A phenylalanine on a helix of the late competence development protein ComFB, from Bacillota, lay in the middle of this binding site, among other greasy side chains and flanked by charged ones. The binder was a 92-residue minibinder. All structures and outcomes described here came from computer models, and none was checked by experiment.

Target sequence, possibly a single domain: MSDLKLQNYMEKVVEKKLEEILTDRKEVCDCQQCKLDIMALALNDLPPRYVVTEKGEVFSKIDSLFVQFSTDVTTAIIKAIDQVKTQPRH

Starting binder: NAKRQLLIIRRSFEDQFGEEYGFKADDTSDEEFLTYLRNAFDDLLKDDEDGSYYDEDPKTGKLVKRKVTKKVLEKKAEAILNQVENLIKALQ

Predicted structure:
Amino acid sequence: MSDLKLQNYMEKVVEKKLEEILTDRKEVCDCQQCKLDIMALALNDLPPRYVVTEKGEVFSKIDSLFVQFSTDVTTAIIKAIDQVKTQPRH
Amino acid sequence: NAKRQLLIIRRSFEDQFGEEYGFKADDTSDEEFLTYLRNAFDDLLKDDEDGSYYDEDPKTGKLVKRKVTKKVLEKKAEAILNQVENLIKALQ
């Protein structure tokens, strides 16, 4: 079955939200290394949402629209940005 | 604070659905946004097939498999639609 694969839906959520934040905050470094460092820190700070089925992905997708969910993700990303700023690789 | 909460929901919808539906959070009216939401949920809720996701049990910290039915998804979609409708009403 080609539709069965394990994924952490939070990766999609964090990636999209980080892109939004970087568009609004041009002062934050958006190189690939910094983006990956920010994503890793944010994802480690969030509960994972592992999904296998399409319906499970739909559940997570709808759940991501609630204000508290979005606020938690944004908070994790901002915290991660602050950490990367104090210890940049470049 | 209703304006800020509505913007948060609009932005989240753009992040997750924007490419598929051509939605831009800053370029639509509140009524257009509601129409986008309803259309997206109609598409997502066509299938009666059950699914699952894993969630953390707050008591134990262990992952628990949860069943996802059409009825569960309908309740969740209705909840977010009600939240959006209430926020729009509060701004009138």
């Amino acid at each position: 079955m080609s539709d069965l694969k394990l994924q952490n839906y939070m990766e999609k959520v964090v990636e999209k939200k980080l892109e939004e934040i970087l568009t609004d905050r041009k002062e934050v470094c958006d190189c690939q290394q910094c983006k990956l460092d920010i994503m890793a820190l944010a994802l480690n700070d969030l509960p994972p949402r592992y999904v296998v089925t399409e319906k499970g992905e739909v559940f997570s997708k709808i759940d991501s629209l609630f204000v508290q969910f979005s606020t938690d993700v944004t908070t994790a990303i901002i915290k991660a940005i602050d950490q990367v700023k104090t210890q940049p690789r470049h | 604070n209703a304006k800020r909460q509505l913007l948060i929901i609009r932005r989240s919808f753009e992040d997750q659905f924007g490419e598929e539906y051509g939605f831009k959070a800053d370029d639509t009216s509140d009524e257009e946004f509601l129409t986008y939401l309803r259309n997206a949920f109609d598409d997502l809720l066509k299938d009666d097939e059950d699914g699952s996701y894993y969630d953390e049990d707050p008591k134990t910290g262990k992952l628990v498999k949860r069943k996802v039915t059409k009825k569960v998804l309908e309740k969740k979609a209705e909840a977010i639609l009600n939240q959006v409708e209430n926020l729009i009403k509060a701004l009138q």

That phenylalanine was the target's Phe59, met by the binder's first strand, second strand and third helix. The binder's first helix lay against the target's Leu65 and Val67 and reached a polar patch around its Lys16, Lys17 and Glu20. Each candidate made substitutions in the working design, the best binder so far, and was compared with it.

The first candidate, S52Y with E56R in the binder's first strand, ranked higher. Ser52 had offered only a backbone hydrogen bond to the target's Thr53. Tyrosine kept that bond and laid its ring against the target's Val52 and Thr53, plausibly burying more surface. Position 56 went from grazing the target to having no lasting contact. Both substitutions were carried forward.

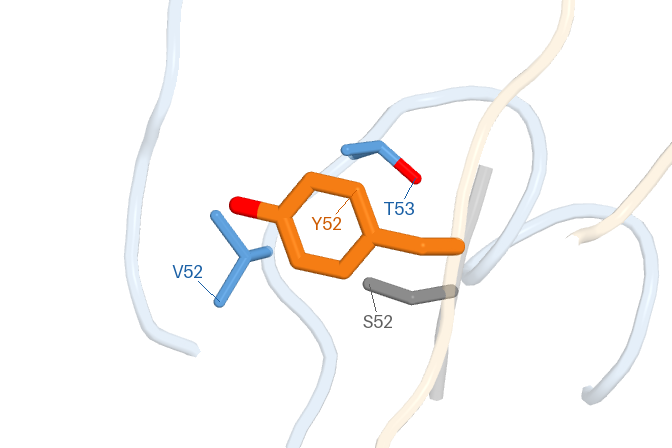
S52Y beside the target's Val52 and Thr53, with the old side chain gray, the new one orange and target residues blue. Here and below, any dashes link polar atoms that lie close in one sampled model; the text goes by what most predictions agree on, which may be fewer bonds.

Predicted affinity was lower with L44A and Y52S. Alanine in the second helix still reached the target's Val58, as leucine had, but the return to serine gave up the ring's contacts with the target's Val52 and Thr53. This fitted a useful role for the tyrosine, though the two substitutions were not separated.

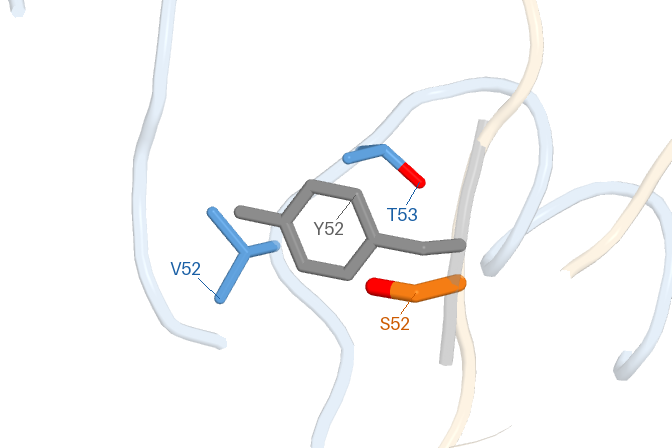
Y52S with the target's Val52 and Thr53.

With S12N and D15N in the first helix, the binder was predicted to bind more tightly. Asn12 retained serine's contact with the target's Leu65 and hydrogen bond to its Ser70, and added bonds to its Lys17 and the Leu65 backbone. Asp15 had formed a salt bridge with the target's Lys17 but sat near the like charge of its Glu20; Asn15 hydrogen-bonded to that glutamate instead. Amides both donate and accept hydrogen bonds, which probably suited this patch of mixed charge. The pair joined the working design.

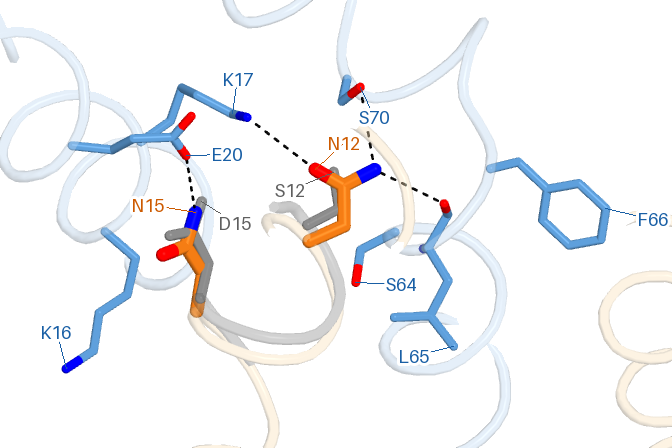
S12N and D15N among the target's Lys16, Lys17, Glu20, Leu65 and Ser70.

K76M and Q83N, both in the third helix, ranked lower. Methionine preserved the lysine's contacts with the target's Phe59, Ile62 and Asp63 but could not form its salt bridge to Asp63. Position 83 lost a faint touch on the target's Phe66, and the binder's Asn12 let go of the target's Leu65. Any of these losses could have contributed.

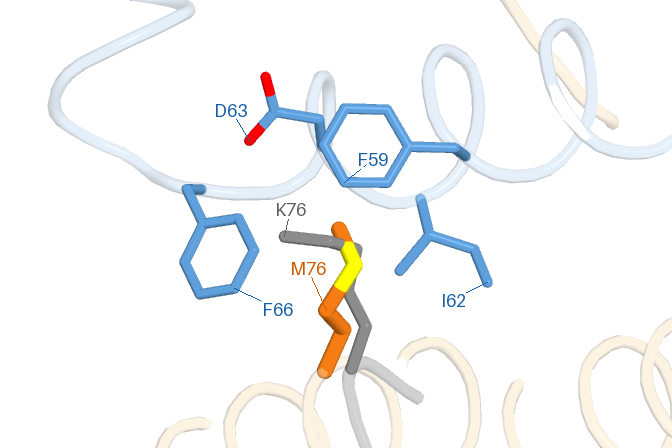
K76M with the target's Phe59, Ile62, Asp63 and Phe66.

Combining F17Q with V68E gave a far lower predicted affinity. In the first helix, Phe17 had rested against the target's Lys61 and Leu65, whereas glutamine made no stable contact. In the second strand, Glu68 touched the target's Phe59 in place of its Lys55 and brought a negative charge near its Asp63. Lost hydrophobic contact and charge repulsion were both plausible causes.

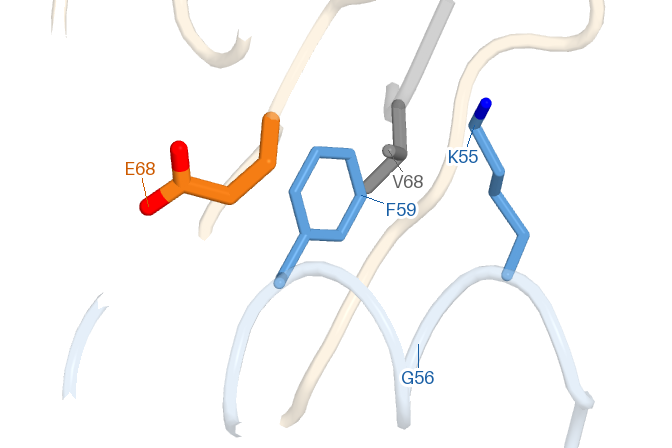
V68E near the target's Lys55, Gly56 and Phe59.

The ranking was essentially unchanged by V72F and I80M in the third helix. Phe72 met the target's Phe59 as valine had, and Met80 covered the target's Leu65 and Phe66 as isoleucine had. The new hydrophobic side chains seemed to do much the same job, and the pair was not kept.

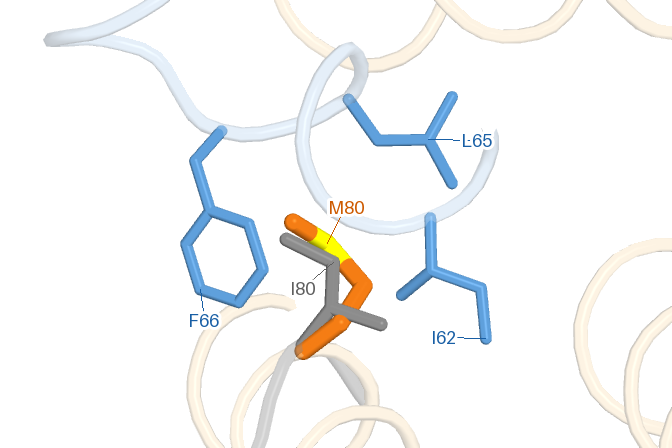
I80M beside the target's Ile62, Leu65 and Phe66.

Pairing L44A with I80M ranked higher. Ala44 still touched the target's Val58, and Met80 its Leu65 and Phe66. The differences lay elsewhere: the binder's Gln16, Phe41 and Tyr53 gained contacts with the target's Tyr9, Ile62 and Arg49 respectively, while its Asp47 lost a salt bridge to the target's Lys55. A small shift in how the binder sat might have been responsible. Each substitution had appeared earlier with another partner and no gain, so neither could take the credit alone. Both entered the working design.

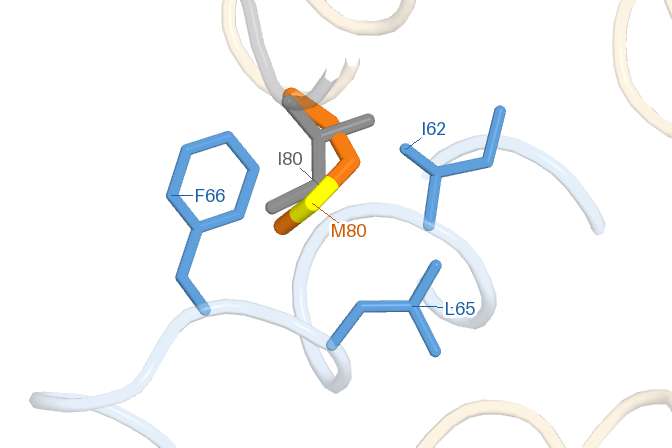
I80M with the target's Ile62, Leu65 and Phe66.

E20Q with K76W left predicted affinity about level. The binder's Glu20, in the first helix, gave up its salt bridge to the target's Lys61. Trp76 stayed against the target's Phe59 and Phe66, lost its Ile62, and replaced the salt bridge to its Asp63 with a hydrogen bond. Neither bridge appeared indispensable, perhaps because the large ring compensated. The working design stayed as it was.

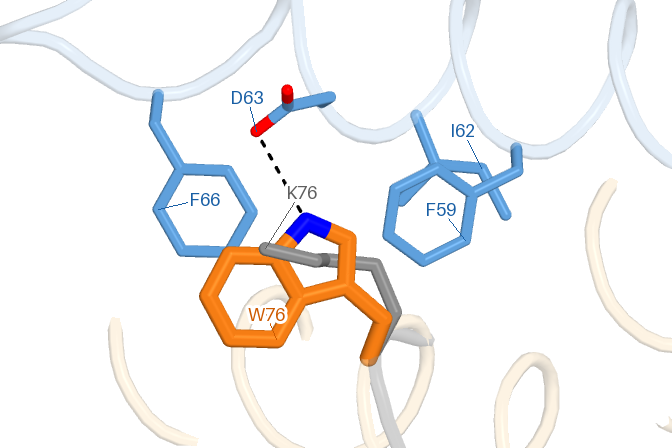
K76W among the target's Phe59, Ile62, Asp63 and Phe66.

A candidate carrying I8S and Q16M in the first helix ranked about the same. Serine only brushed the target's Val67, where isoleucine had made firm contact. Met16 lost glutamine's hydrogen bond to the target's Tyr9, but kept touching Tyr9 and Lys61 and extended to the target's Val13 and Lys16. A gain at one position may have offset a loss at the other, and neither was adopted.

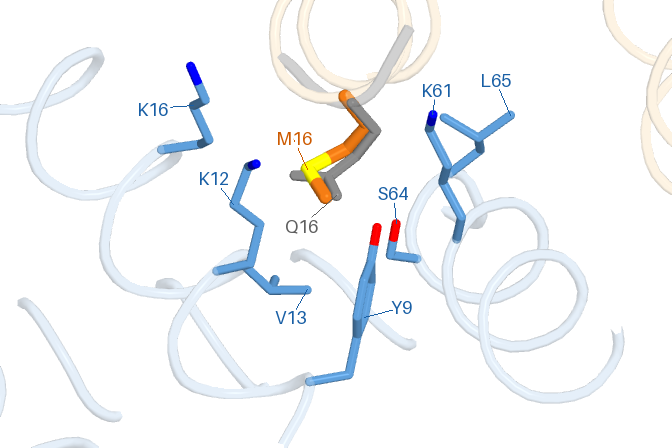
Q16M with target residues including Tyr9, Val13, Lys16 and Lys61.

F17I together with M80W was predicted to bind far more weakly. Ile17 still met the target's Lys61 and Leu65, and Trp80 its Leu65 and Phe66, so their own contacts did not explain the drop. Nearby, the binder's Phe13 lost the target's Leu65, its Gln16 loosened from the target's Tyr9, and its Glu20 lost the bridge to the target's Lys61. A branched side chain and a bulky ring on either side of Leu65 may have disturbed the fit.

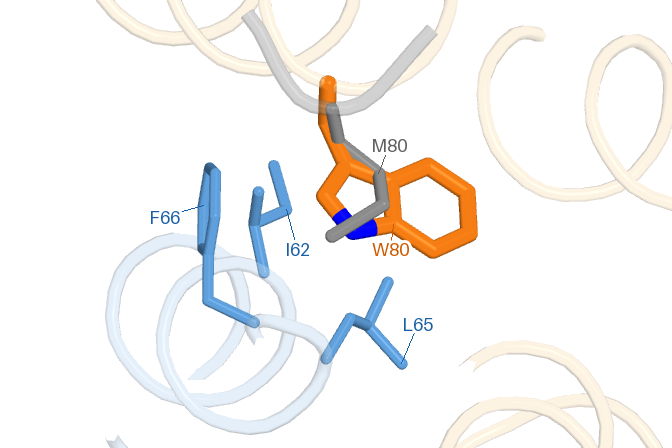
M80W next to the target's Ile62, Leu65 and Phe66.

Q16N and Y54R produced a candidate that ranked far lower. The shorter Asn16 hydrogen-bonded to the target's Tyr9 and Ser64 but no longer lay against Tyr9 or Lys61. In the first strand, Arg54 lost the backbone-to-backbone hydrogen bond that tyrosine had made with the target's Tyr50. Arginine has the same backbone groups, so the strand had presumably shifted. The binder's Lys76 and Ala79 also came away from the target's Phe66.

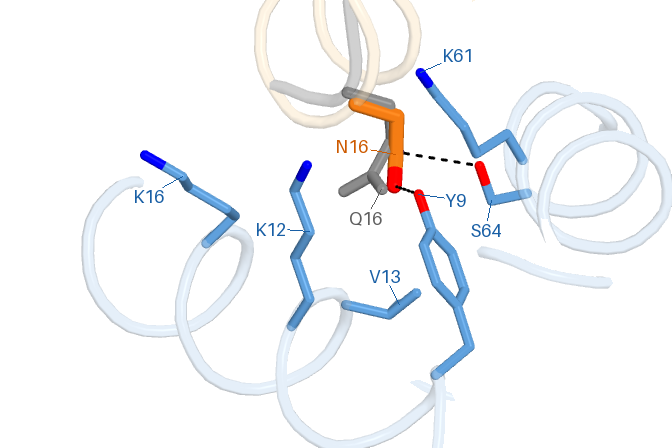
Q16N with target residues including Tyr9, Lys61 and Ser64.

Predicted affinity fell with R11N and M80E. Arg11, in the first helix, had formed salt bridges with the target's Glu20 and Asp24; asparagine reached only the glutamate, with a hydrogen bond. Glu80 remained against the target's Leu65 and Phe66, but a carboxylate is costly to strip of water, and these side chains offered it no polar partner. Either change could have accounted for the decline.

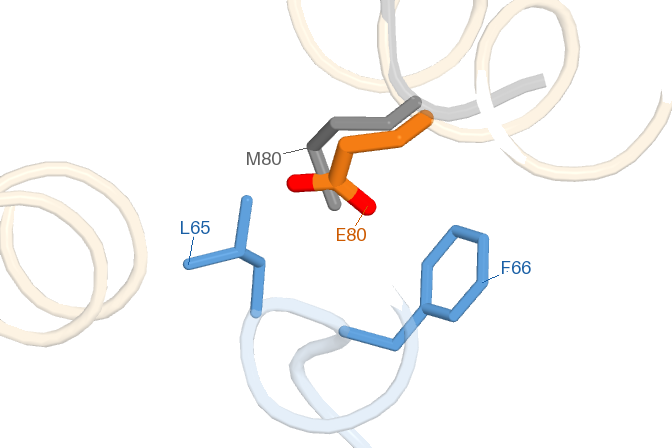
M80E against the target's Leu65 and Phe66.

K76F with A79V made no appreciable difference to the ranking. Phe76 kept the lysine's neighbors on the target, Phe59, Ile62, Asp63 and Phe66, without the salt bridge, and Val79 met the target's Phe66 as alanine had. This again suggested that an aromatic ring could stand in at position 76. The pair was set aside.

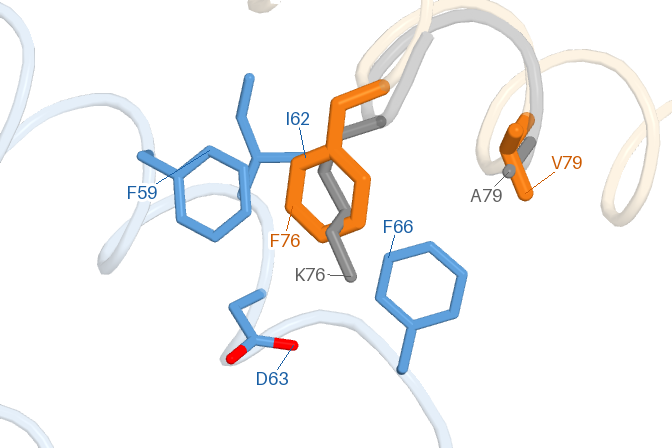
K76F and A79V with the target's Phe59, Ile62, Asp63 and Phe66.

The binder with I8F and Y53G ranked lower. Phe8 touched the target's Val67 just as isoleucine had. Glycine, however, removed the ring that had spanned the target's Arg49 and Phe59, and the neighboring Tyr54 lost its backbone bond to the target's Tyr50. Glycine also makes a strand more flexible, so Y53G was the likelier cause.

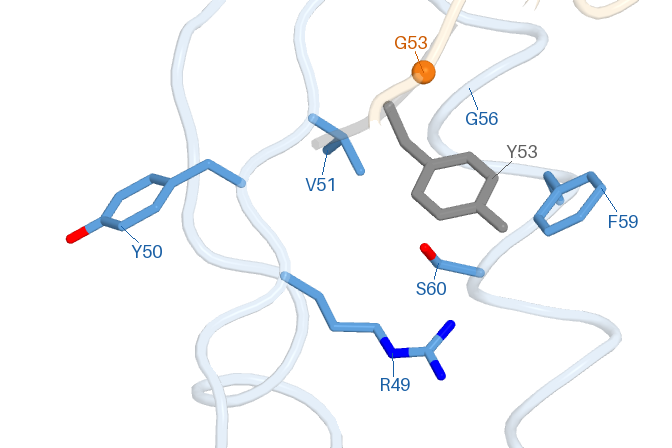
Y53G near target residues including Arg49, Tyr50 and Phe59.

For Y52R with K76F, the prediction was weaker binding. Arg52 held on to the target's Thr53, backbone bond included, but lost its Val52. Phe76 again kept the surrounding contacts without the salt bridge to the target's Asp63. Since K76F had been tolerated alongside A79V, suspicion fell mainly on the loss of Tyr52.

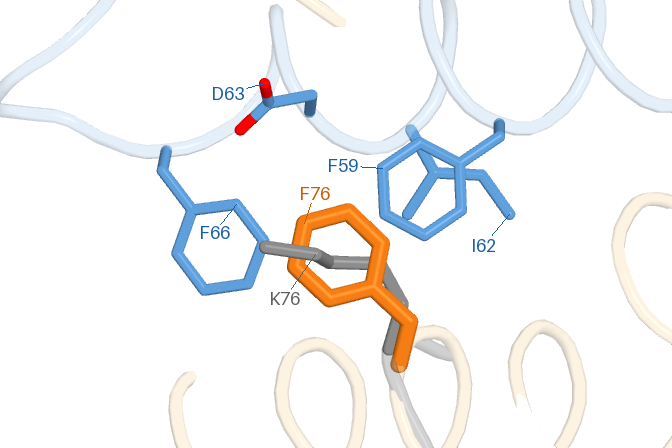
K76F beside the target's Phe59, Ile62, Asp63 and Phe66.

Q16G and D50Y lowered the predicted affinity. Gly16 lost the hydrogen bond to the target's Tyr9 and scarcely reached Tyr9 or Lys61; glycine also tends to destabilize helices. In a binder loop, Tyr50 settled against the target's Lys55 and Val58, where aspartate had only skimmed Lys55, while the binder's Ala44 lost Val58. The new ring apparently did not make up for these losses.

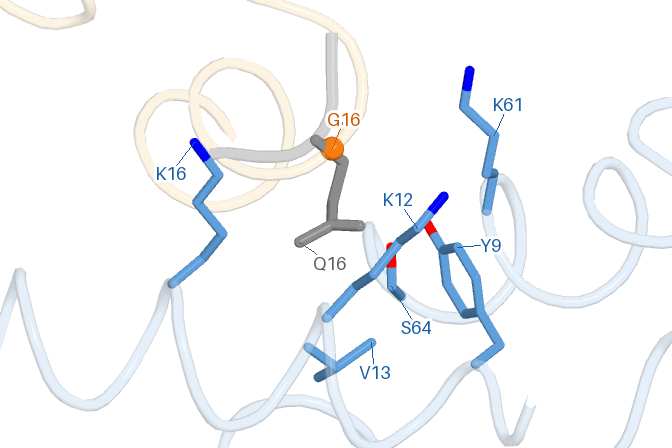
Q16G with target residues including Tyr9, Val13 and Lys61.

The best design overall was the seventh candidate, carrying S12N, D15N, L44A, S52Y, E56R and I80M. It ranked far higher than the starting binder, and its interface was predicted with confidence.

Final binder: NAKRQLLIIRRNFENQFGEEYGFKADDTSDEEFLTYLRNAFDDALKDDEDGYYYDRDPKTGKLVKRKVTKKVLEKKAEAMLNQVENLIKALQ

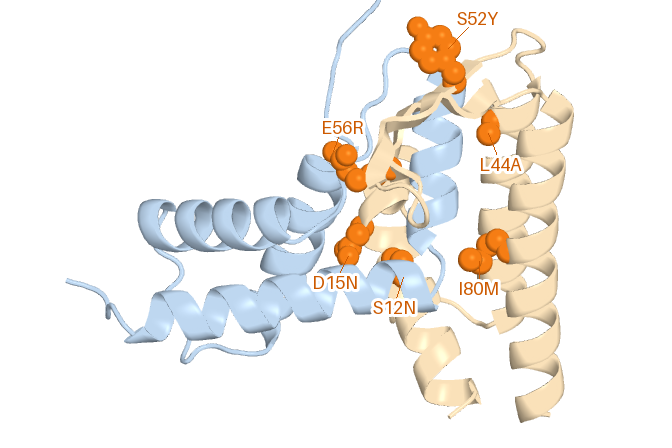
The final complex, with the target pale blue, the binder pale orange and side chains that differ from the start as orange spheres.

Because substitutions came in pairs, the lessons for single positions remained inferences. The predictions favored hydrophobic cover over the target's Phe59, Ile62, Leu65 and Phe66, supplied by the binder's Phe13, Phe17, Phe41, Tyr53, Val68, Val72, Leu73 and Met80. Position 76 accepted lysine or an aromatic ring, and alanine sufficed at 44. Along the target's stretch from Arg49 to Thr53, the models favored tyrosines at binder positions 52 to 54, with their backbone hydrogen bonds intact. At the polar patch, they favored asparagines at 12 and 15, arginine at 11 facing the target's Glu20 and Asp24, and a long side chain at 16, glutamine or methionine, to lie along the target's Tyr9 and Lys61.

The predictions argued against replacing the binder's Phe17 or its strand tyrosines, shortening position 11 or 16, placing an acid at 68 or 80, and putting a side chain as bulky as tryptophan at 80.